The target is arsenate reductase.

Target sequence: MHLYGLKNCSTCKKAINWLDGHAVEYVFTDYREVPLAASDLVRYAQHLGGWEKLVNRASPTWRKLDAAEQAAVSDEQWTSLIARNPTLVRRPLTVYADGSVSTGFNEARFAKKLQGE

Starting binder: GNLSEFVNYEERARARFSRRLRRAYERHAEEIEEALQVLNMYVDEMTAENFRREARFMRRAYERILREAPPEVREVLRALYRQLMADLRRAAR

Backbone model:
């Protein structure tokens, strides 16, 4: 299980605390320090069902974008936008051993994924 | 974010939940956690300098979330938001 997010994010801390408490092996990467690759972002958006599922348009980062940036539609536009504004990505972004992806933290979801891994 | 390291509103609010609110949280955990992700993204970028401006935008996002939430979920979110704002005001001093 690989988690991507920010070290100081409270949602990321909740996920990490749960994994530690269940002795689950995971890797955590801060995506400001190690940027997510464009090809990975496209794959994650596809698994989630669209860029709207990967990017949080309710976020302050989104609010500060100009109109051209907010009009992103192509994969290239989205990956370029995220490269410049990594905090657009919902967090934690979790990549499971089976290649599936989730965003945010939910105990029941994590527990189910551990059973089906 | 600078203020986020001093904010622990979720645990503080949950410690004070009535049995009814705790059950509501458990029944709607995924929807509530999705809403908290939005709020936490704001908190992650807050500093003492920008707190007043960013809190106003966060309140607008929060109010939109409340309007769309079921009544039981709204009750839980109100309790969480009250504690969040208390923590932020304390941290911003």
């Amino acid at each position: 299980m690989h988690l991507y997010g920010l070290k100081n994010c409270s949602t990321c801390k909740k996920a990490i605390n749960w994994l530690d408490g269940h002795a689950v092996e995971y890797v955590f990467t801060d995506y400001r320090e190690v940027p997510l690759a464009a090809s990975d972002l496209v794959r994650y958006a596809q698994h989630l069902g669209g860029w709207e599922k990967l990017v949080n348009r309710a976020s302050p980062t989104w609010r500060k974008l100009d109109a051209a940036e907010q009009a992103a539609v192509s994969d290239e536009q989205w990956t370029s936008l995220i490269a410049r504004n990594p905090t657009l990505v919902r967090r934690p972004l979790t990549v499971y051993a089976d290649g599936s992806v989730s965003t945010g933290f939910n105990e029941a979801r994590f527990a189910k994924k551990l059973q089906g891994e | 974010g600078n203020l986020s390291e001093f904010v622990n509103y979720e645990e503080r609010a949950r410690a004070r939940f009535s049995r009814r609110l705790r059950r509501a949280y458990e029944r709607h955990a995924e929807e509530i956690e999705e809403a908290l992700q939005v709020l936490n993204m704001y908190v992650d970028e807050m500093t003492a300098e920008n707190f007043r401006r960013e809190a106003r935008f966060m309140r607008r996002a929060y109010e939109r979330i409340l309007r769309e939430a079921p009544p039981e979920v709204r009750e839980v979110l109100r309790a969480l938001y009250r504690q969040l704002m208390a923590d932020l005001r304390r941290a911003a001093r």

All structures and binding effects here are computed estimates, untested by experiment.

The first candidate made four mutations in the binder's second helix: Q to N at position 37, M to E at 41, Y to W at 42 and E to Q at 45. On the target, Q37 had touched G104; M41 had touched N56, S59 and R91; Y42 had contacted A58, S59 and P60; and E45 had met P60, T61 and K64.

The model suggested higher affinity, and this became the current lead. E41 formed a salt bridge with the target's R91 and a hydrogen bond to its N56. W42 kept the old backbone hydrogen bond to target A58 and also reached R63. N37 made only faint contacts, and Q45 retained just target P60. The new charge pair and larger ring may have helped, but the four mutations were not separated.

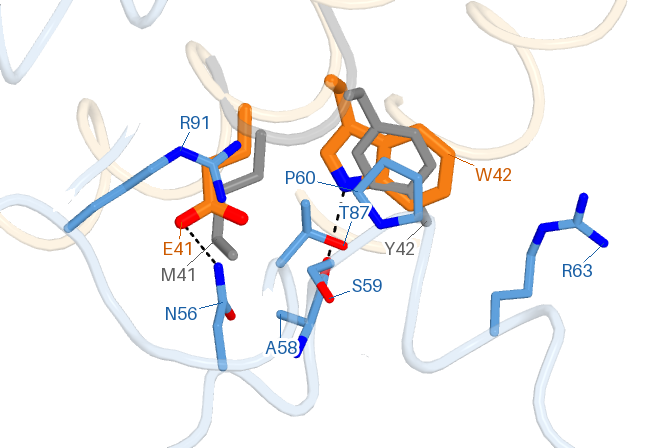
M to E at 41 and Y to W at 42 near target N56, A58, P60 and R91, with old side chains gray, new ones orange and target residues blue. Throughout, dashed lines are the polar contacts of just the one model drawn; the description keeps to bonds found in a majority of the models.

Next came E to D at position 34, which had no steady target contact in the current lead. Predicted binding was essentially unaltered, so the mutation was not kept. D34 gained a salt bridge with target R109, to no evident benefit.

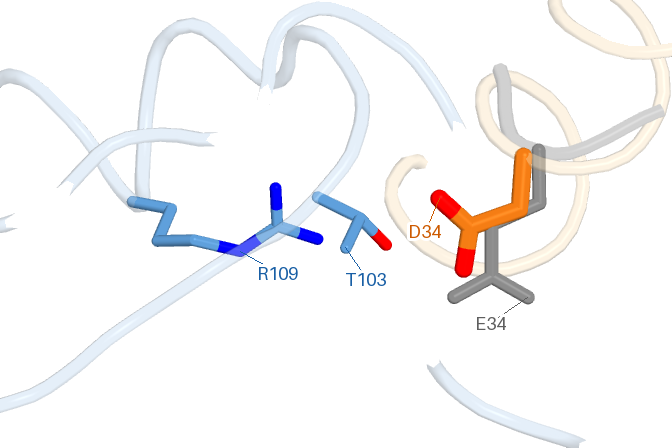
E to D at 34, with target T103 and R109.

Another candidate combined V to Y at position 38, W to G at 42, D to I at 44 and F to E at 57. These had contacted the target's A58, its A58–R63 stretch, S10 and R63, respectively. The modeled complex weakened sharply, with no reliable placement for the binder. Removing two aromatic rings and a hydrogen-bonding carboxylate plausibly cost too much at once.

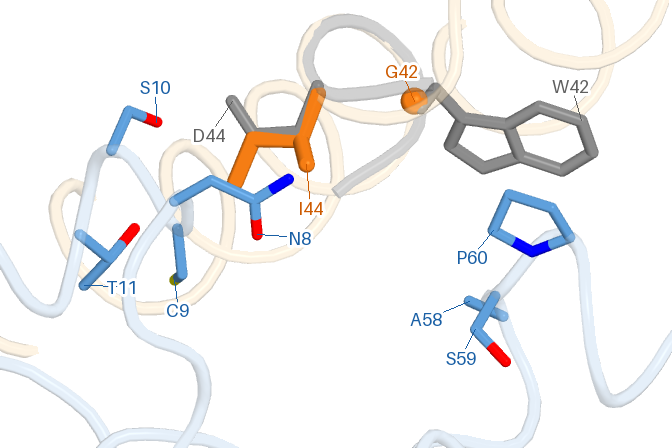
D to I at 44 and W to G at 42, laid onto the earlier pose, near target N8–T11 and A58–P60.

With G to Q at position 1, a loop residue lacking steady target contact, the binder was predicted to bind about as before. The glutamine found no partner either, and the current lead stayed.

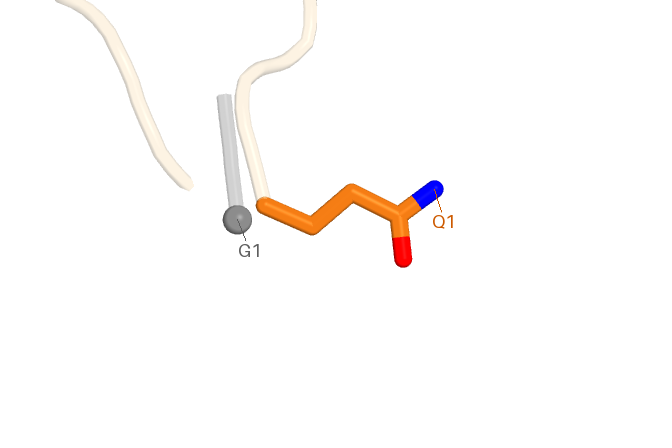
G to Q at 1, with no target residue close enough to draw.

F to R at position 57, in the third helix, replaced a ring that rested against target R63. The model put affinity much lower. R57 made no steady contact, and the binder's R64 now sat near target R63. An aromatic face suits an arginine neighbor, whereas added positive charge probably repelled it.

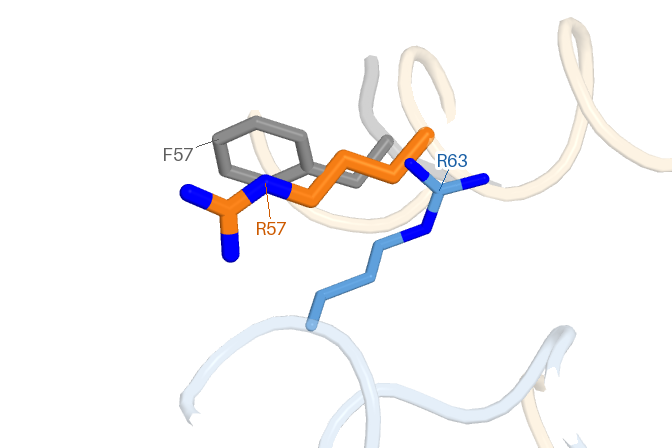
F to R at 57, with target R63.

A to M at position 29 enlarged a residue that only grazed target N106. This greatly reduced predicted binding, and the binder had no dependable docking position. There may have been too little room for methionine.

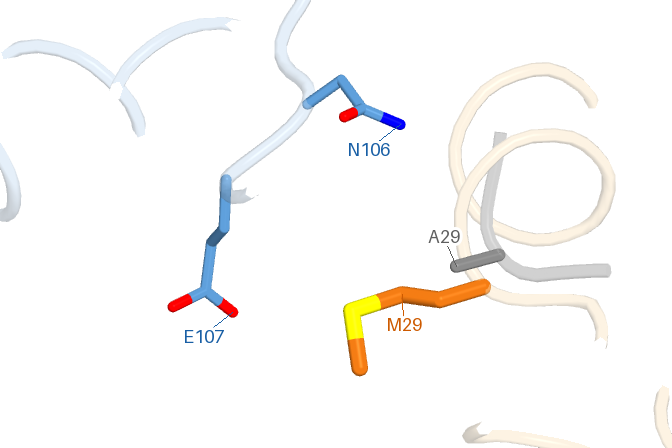
A to M at 29, with target N106 and E107.

The next candidate joined N to D at position 37, N to F at 40, W to F at 42 and F to R at 57. N37 and N40 had brushed target T11 and nearby residues, W42 had covered the target's A58–R63 stretch, and F57 had touched its R63.

The computed complex became much weaker, and the binder shifted. D37 hydrogen-bonded to target T11 and R91, and F40 met target L6, N8 and C9. However, F42 touched only target P60, R57 approached the like-charged target K64, and E41 lost its hydrogen bond to target N56. The new contacts apparently could not repay these losses.

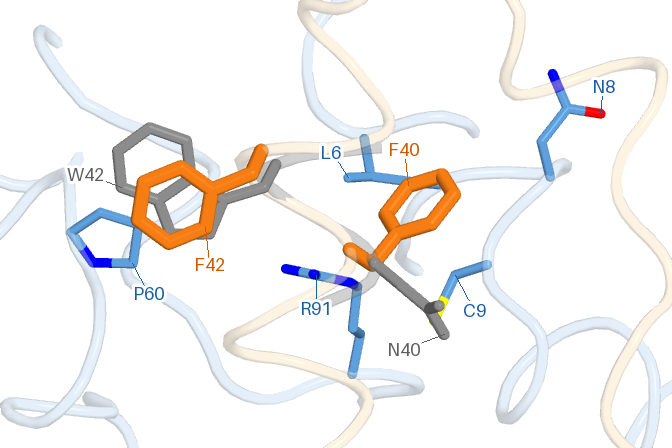
N to F at 40 and W to F at 42, with the old binder laid onto the new pose, near target L6, N8, C9, P60 and R91.

W to Y at position 42 restored the starting residue where tryptophan had contacted target A58, S59, P60 and R63. This variant was predicted to bind far more loosely. Tyrosine kept only target P60, without the A58 hydrogen bond it had made in the starting design. In this setting, the broader indole seemed necessary to span the patch.

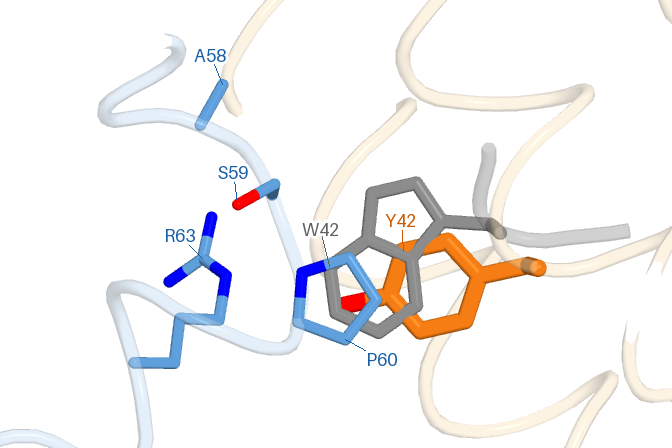
W to Y at 42, with target A58, S59, P60 and R63.

A to S at position 29 returned to the alanine lying lightly against target N106. Modeled affinity rose, making this the current lead. S29 hydrogen-bonded to that asparagine, while the binder's N37 settled against target T11 and bonded to the backbone of target R91. A hydroxyl likely supplied a polar partner without methionine's bulk.

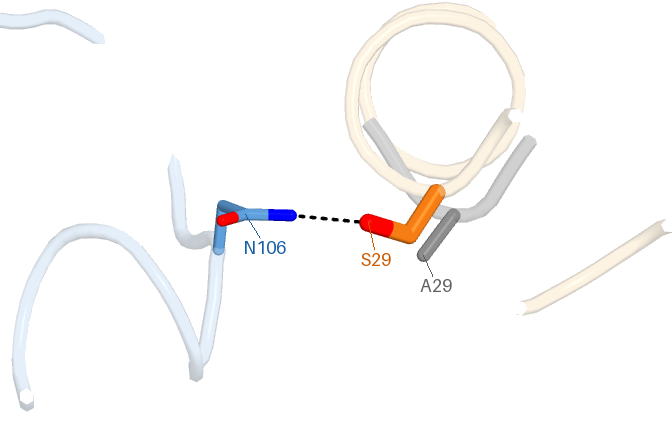
A to S at 29, with target N106.

N to Y at position 37 replaced an amide that hydrogen-bonded to target T11 and the R91 backbone. Predicted binding fell steeply. The ring touched more of the target, including N56 and R90, but the T11 hydrogen bond disappeared and E41 no longer lay snugly against target R91. Tyrosine probably crowded a site better suited to a small polar group.

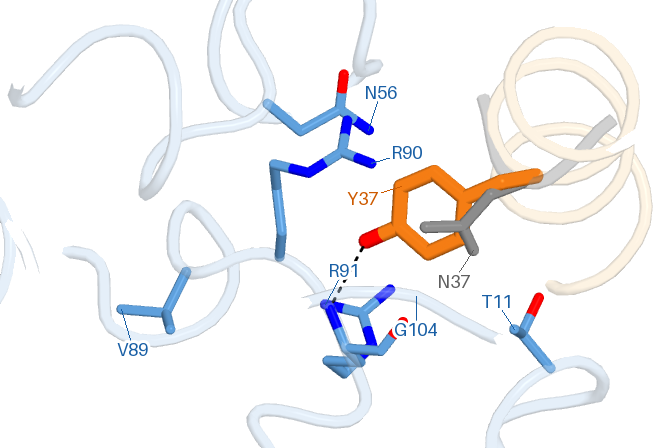
N to Y at 37, with target T11, N56, R90 and R91.

E to L at position 41 removed the carboxylate that engaged target N56 and R91. The modeled complex weakened. Leucine touched target N56 and S59 but could form neither polar bond. The binder also lost both N37 hydrogen bonds and the salt bridge from E54 to target R63, suggesting that E41 steadied its surroundings.

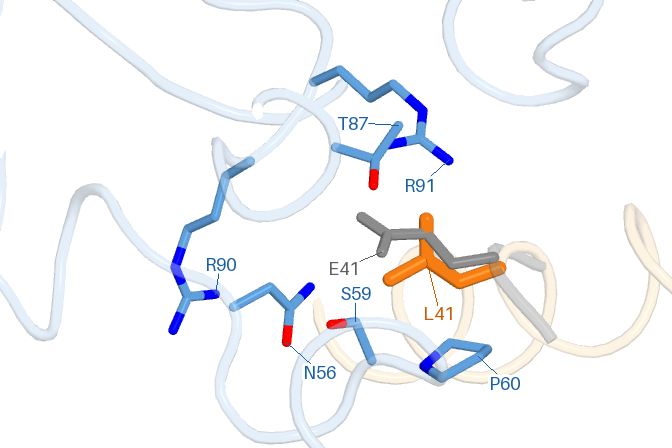
E to L at 41, with target N56, S59 and R91.

D to H at position 44 changed a residue that sat against target C9 and hydrogen-bonded to both the backbone and side chain of S10. Much looser binding was predicted, with no trustworthy arrangement of the complex. A compact carboxylate can accept both bonds, which the bulkier ring probably could not reproduce.

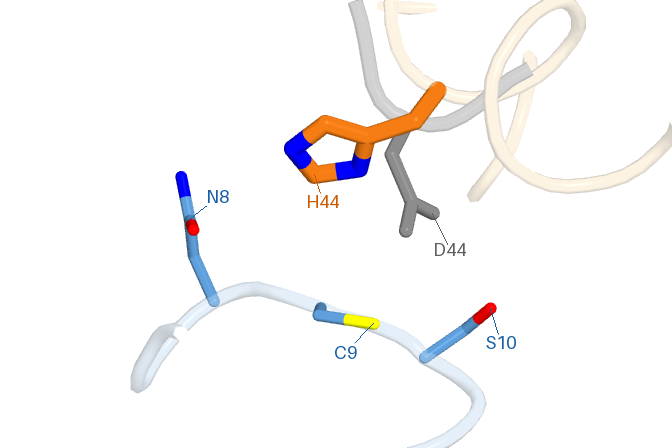
D to H at 44, with target N8, C9 and S10.

E to D at position 33 shortened a side chain that hydrogen-bonded to target N106. The model indicated higher affinity, and this candidate became the current lead. D33 kept the bond, and the backbone of S29 added another to the same asparagine. The shorter acid may have let the helix sit closer.

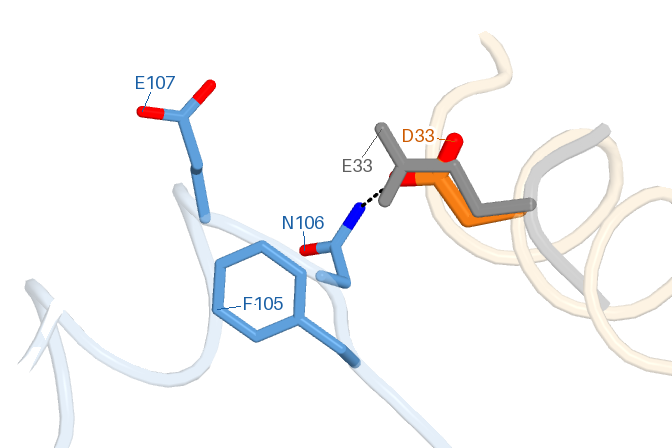
E to D at 33, with target F105, N106 and E107.

E to I at position 41 again replaced the partner of target N56 and R91. It reduced predicted binding severely. Isoleucine still touched target R91 but made neither polar bond, and E54 lost its salt bridge with target R63. Missing charge was a likely cause, though the contacts did not explain why isoleucine fared worse than leucine.

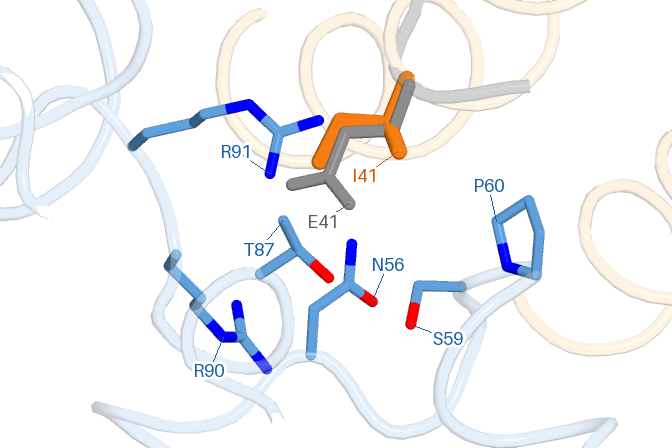
E to I at 41, with target N56, S59 and R91.

E to D at position 41 shortened that same link to target N56 and R91. The computed complex weakened. Aspartate preserved the hydrogen bond and salt bridge, but it no longer nestled against target R91, and N37 lost both hydrogen bonds. Reach apparently mattered as well as charge.

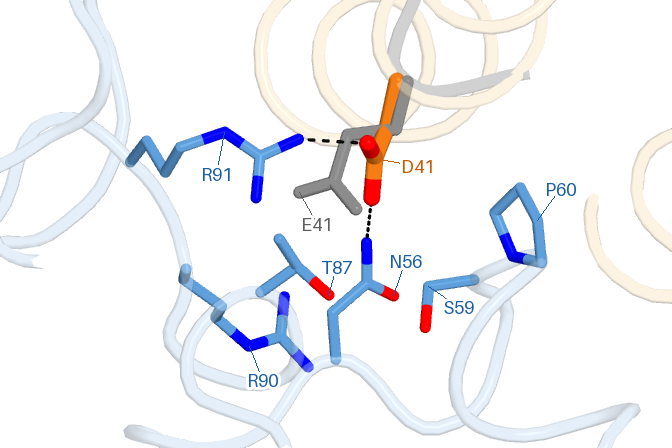
E to D at 41, with target N56, S59 and R91.

Another candidate carried S to E at position 29, E to P at 34, E to P at 41 and F to Q at 57. The old residues had engaged target N106, R90, N56 with R91, and R63, respectively. The binder was expected to bind far more loosely and could not be placed reliably. Two prolines probably disrupted the second helix, besides removing its salt bridges to target R90 and R91.

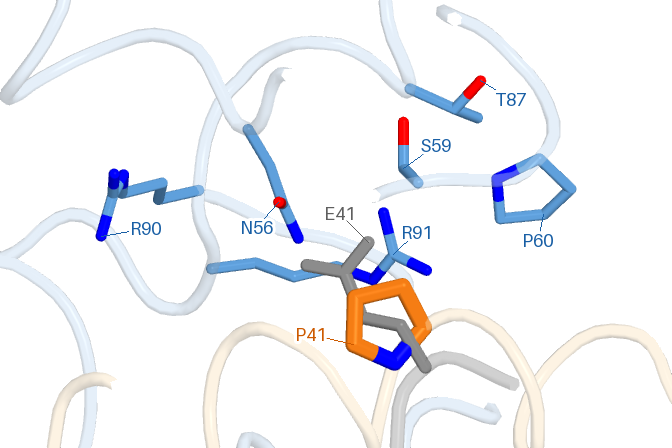
E to P at 41, with target N56, R90 and R91.

R to G at position 16 came together with S to E at 29, E to F at 41 and W to Y at 42. R16 had no steady target contact, while the others had held target N106, N56 with R91, and the A58–R63 stretch. Modeled affinity dropped greatly, and no credible complex emerged. The tyrosine had already been costly alone, and disturbing the other two sites likely added to the damage.

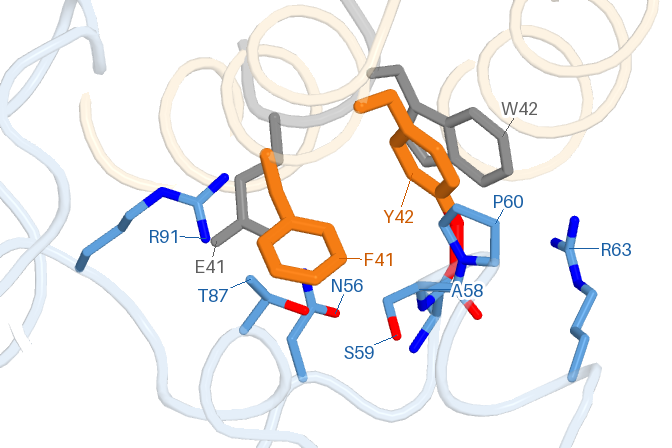
E to F at 41 and W to Y at 42, with target N56, A58, P60, R63 and R91.

The best design carried S29, D33, N37, E41, W42 and Q45. It had a confidently modeled interface and was predicted to bind far better than the starting binder.

Final binder: GNLSEFVNYEERARARFSRRLRRAYERHSEEIDEALNVLNEWVDQMTAENFRREARFMRRAYERILREAPPEVREVLRALYRQLMADLRRAAR

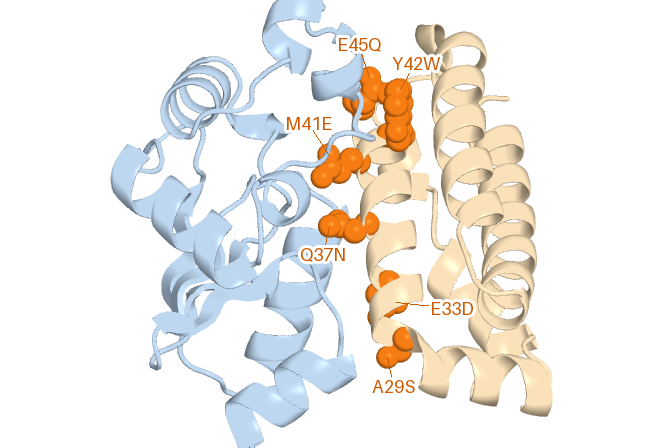
The final complex, with the target pale blue, the binder pale orange and side chains that differ from the start as orange spheres.

For this target, the predictions favored a largely polar second helix with closely fitted side chains. Binder position 41 needed glutamate's charge and length to engage target N56 and R91. Short polar residues suited the other hydrogen-bonding sites: S29 and D33 at target N106, N37 at target T11 and R91, and D44 at target S10. Aromatic rings belonged on the target's A58–R63 stretch, with tryptophan at binder position 42 and phenylalanine at 57.

The predictions argued against bulk at binder positions 29, 37 and 44, hydrophobic or shorter residues at 41, a smaller ring at 42, and positive charge facing target R63. Prolines in the second helix also looked risky, though they were tried only alongside other mutations.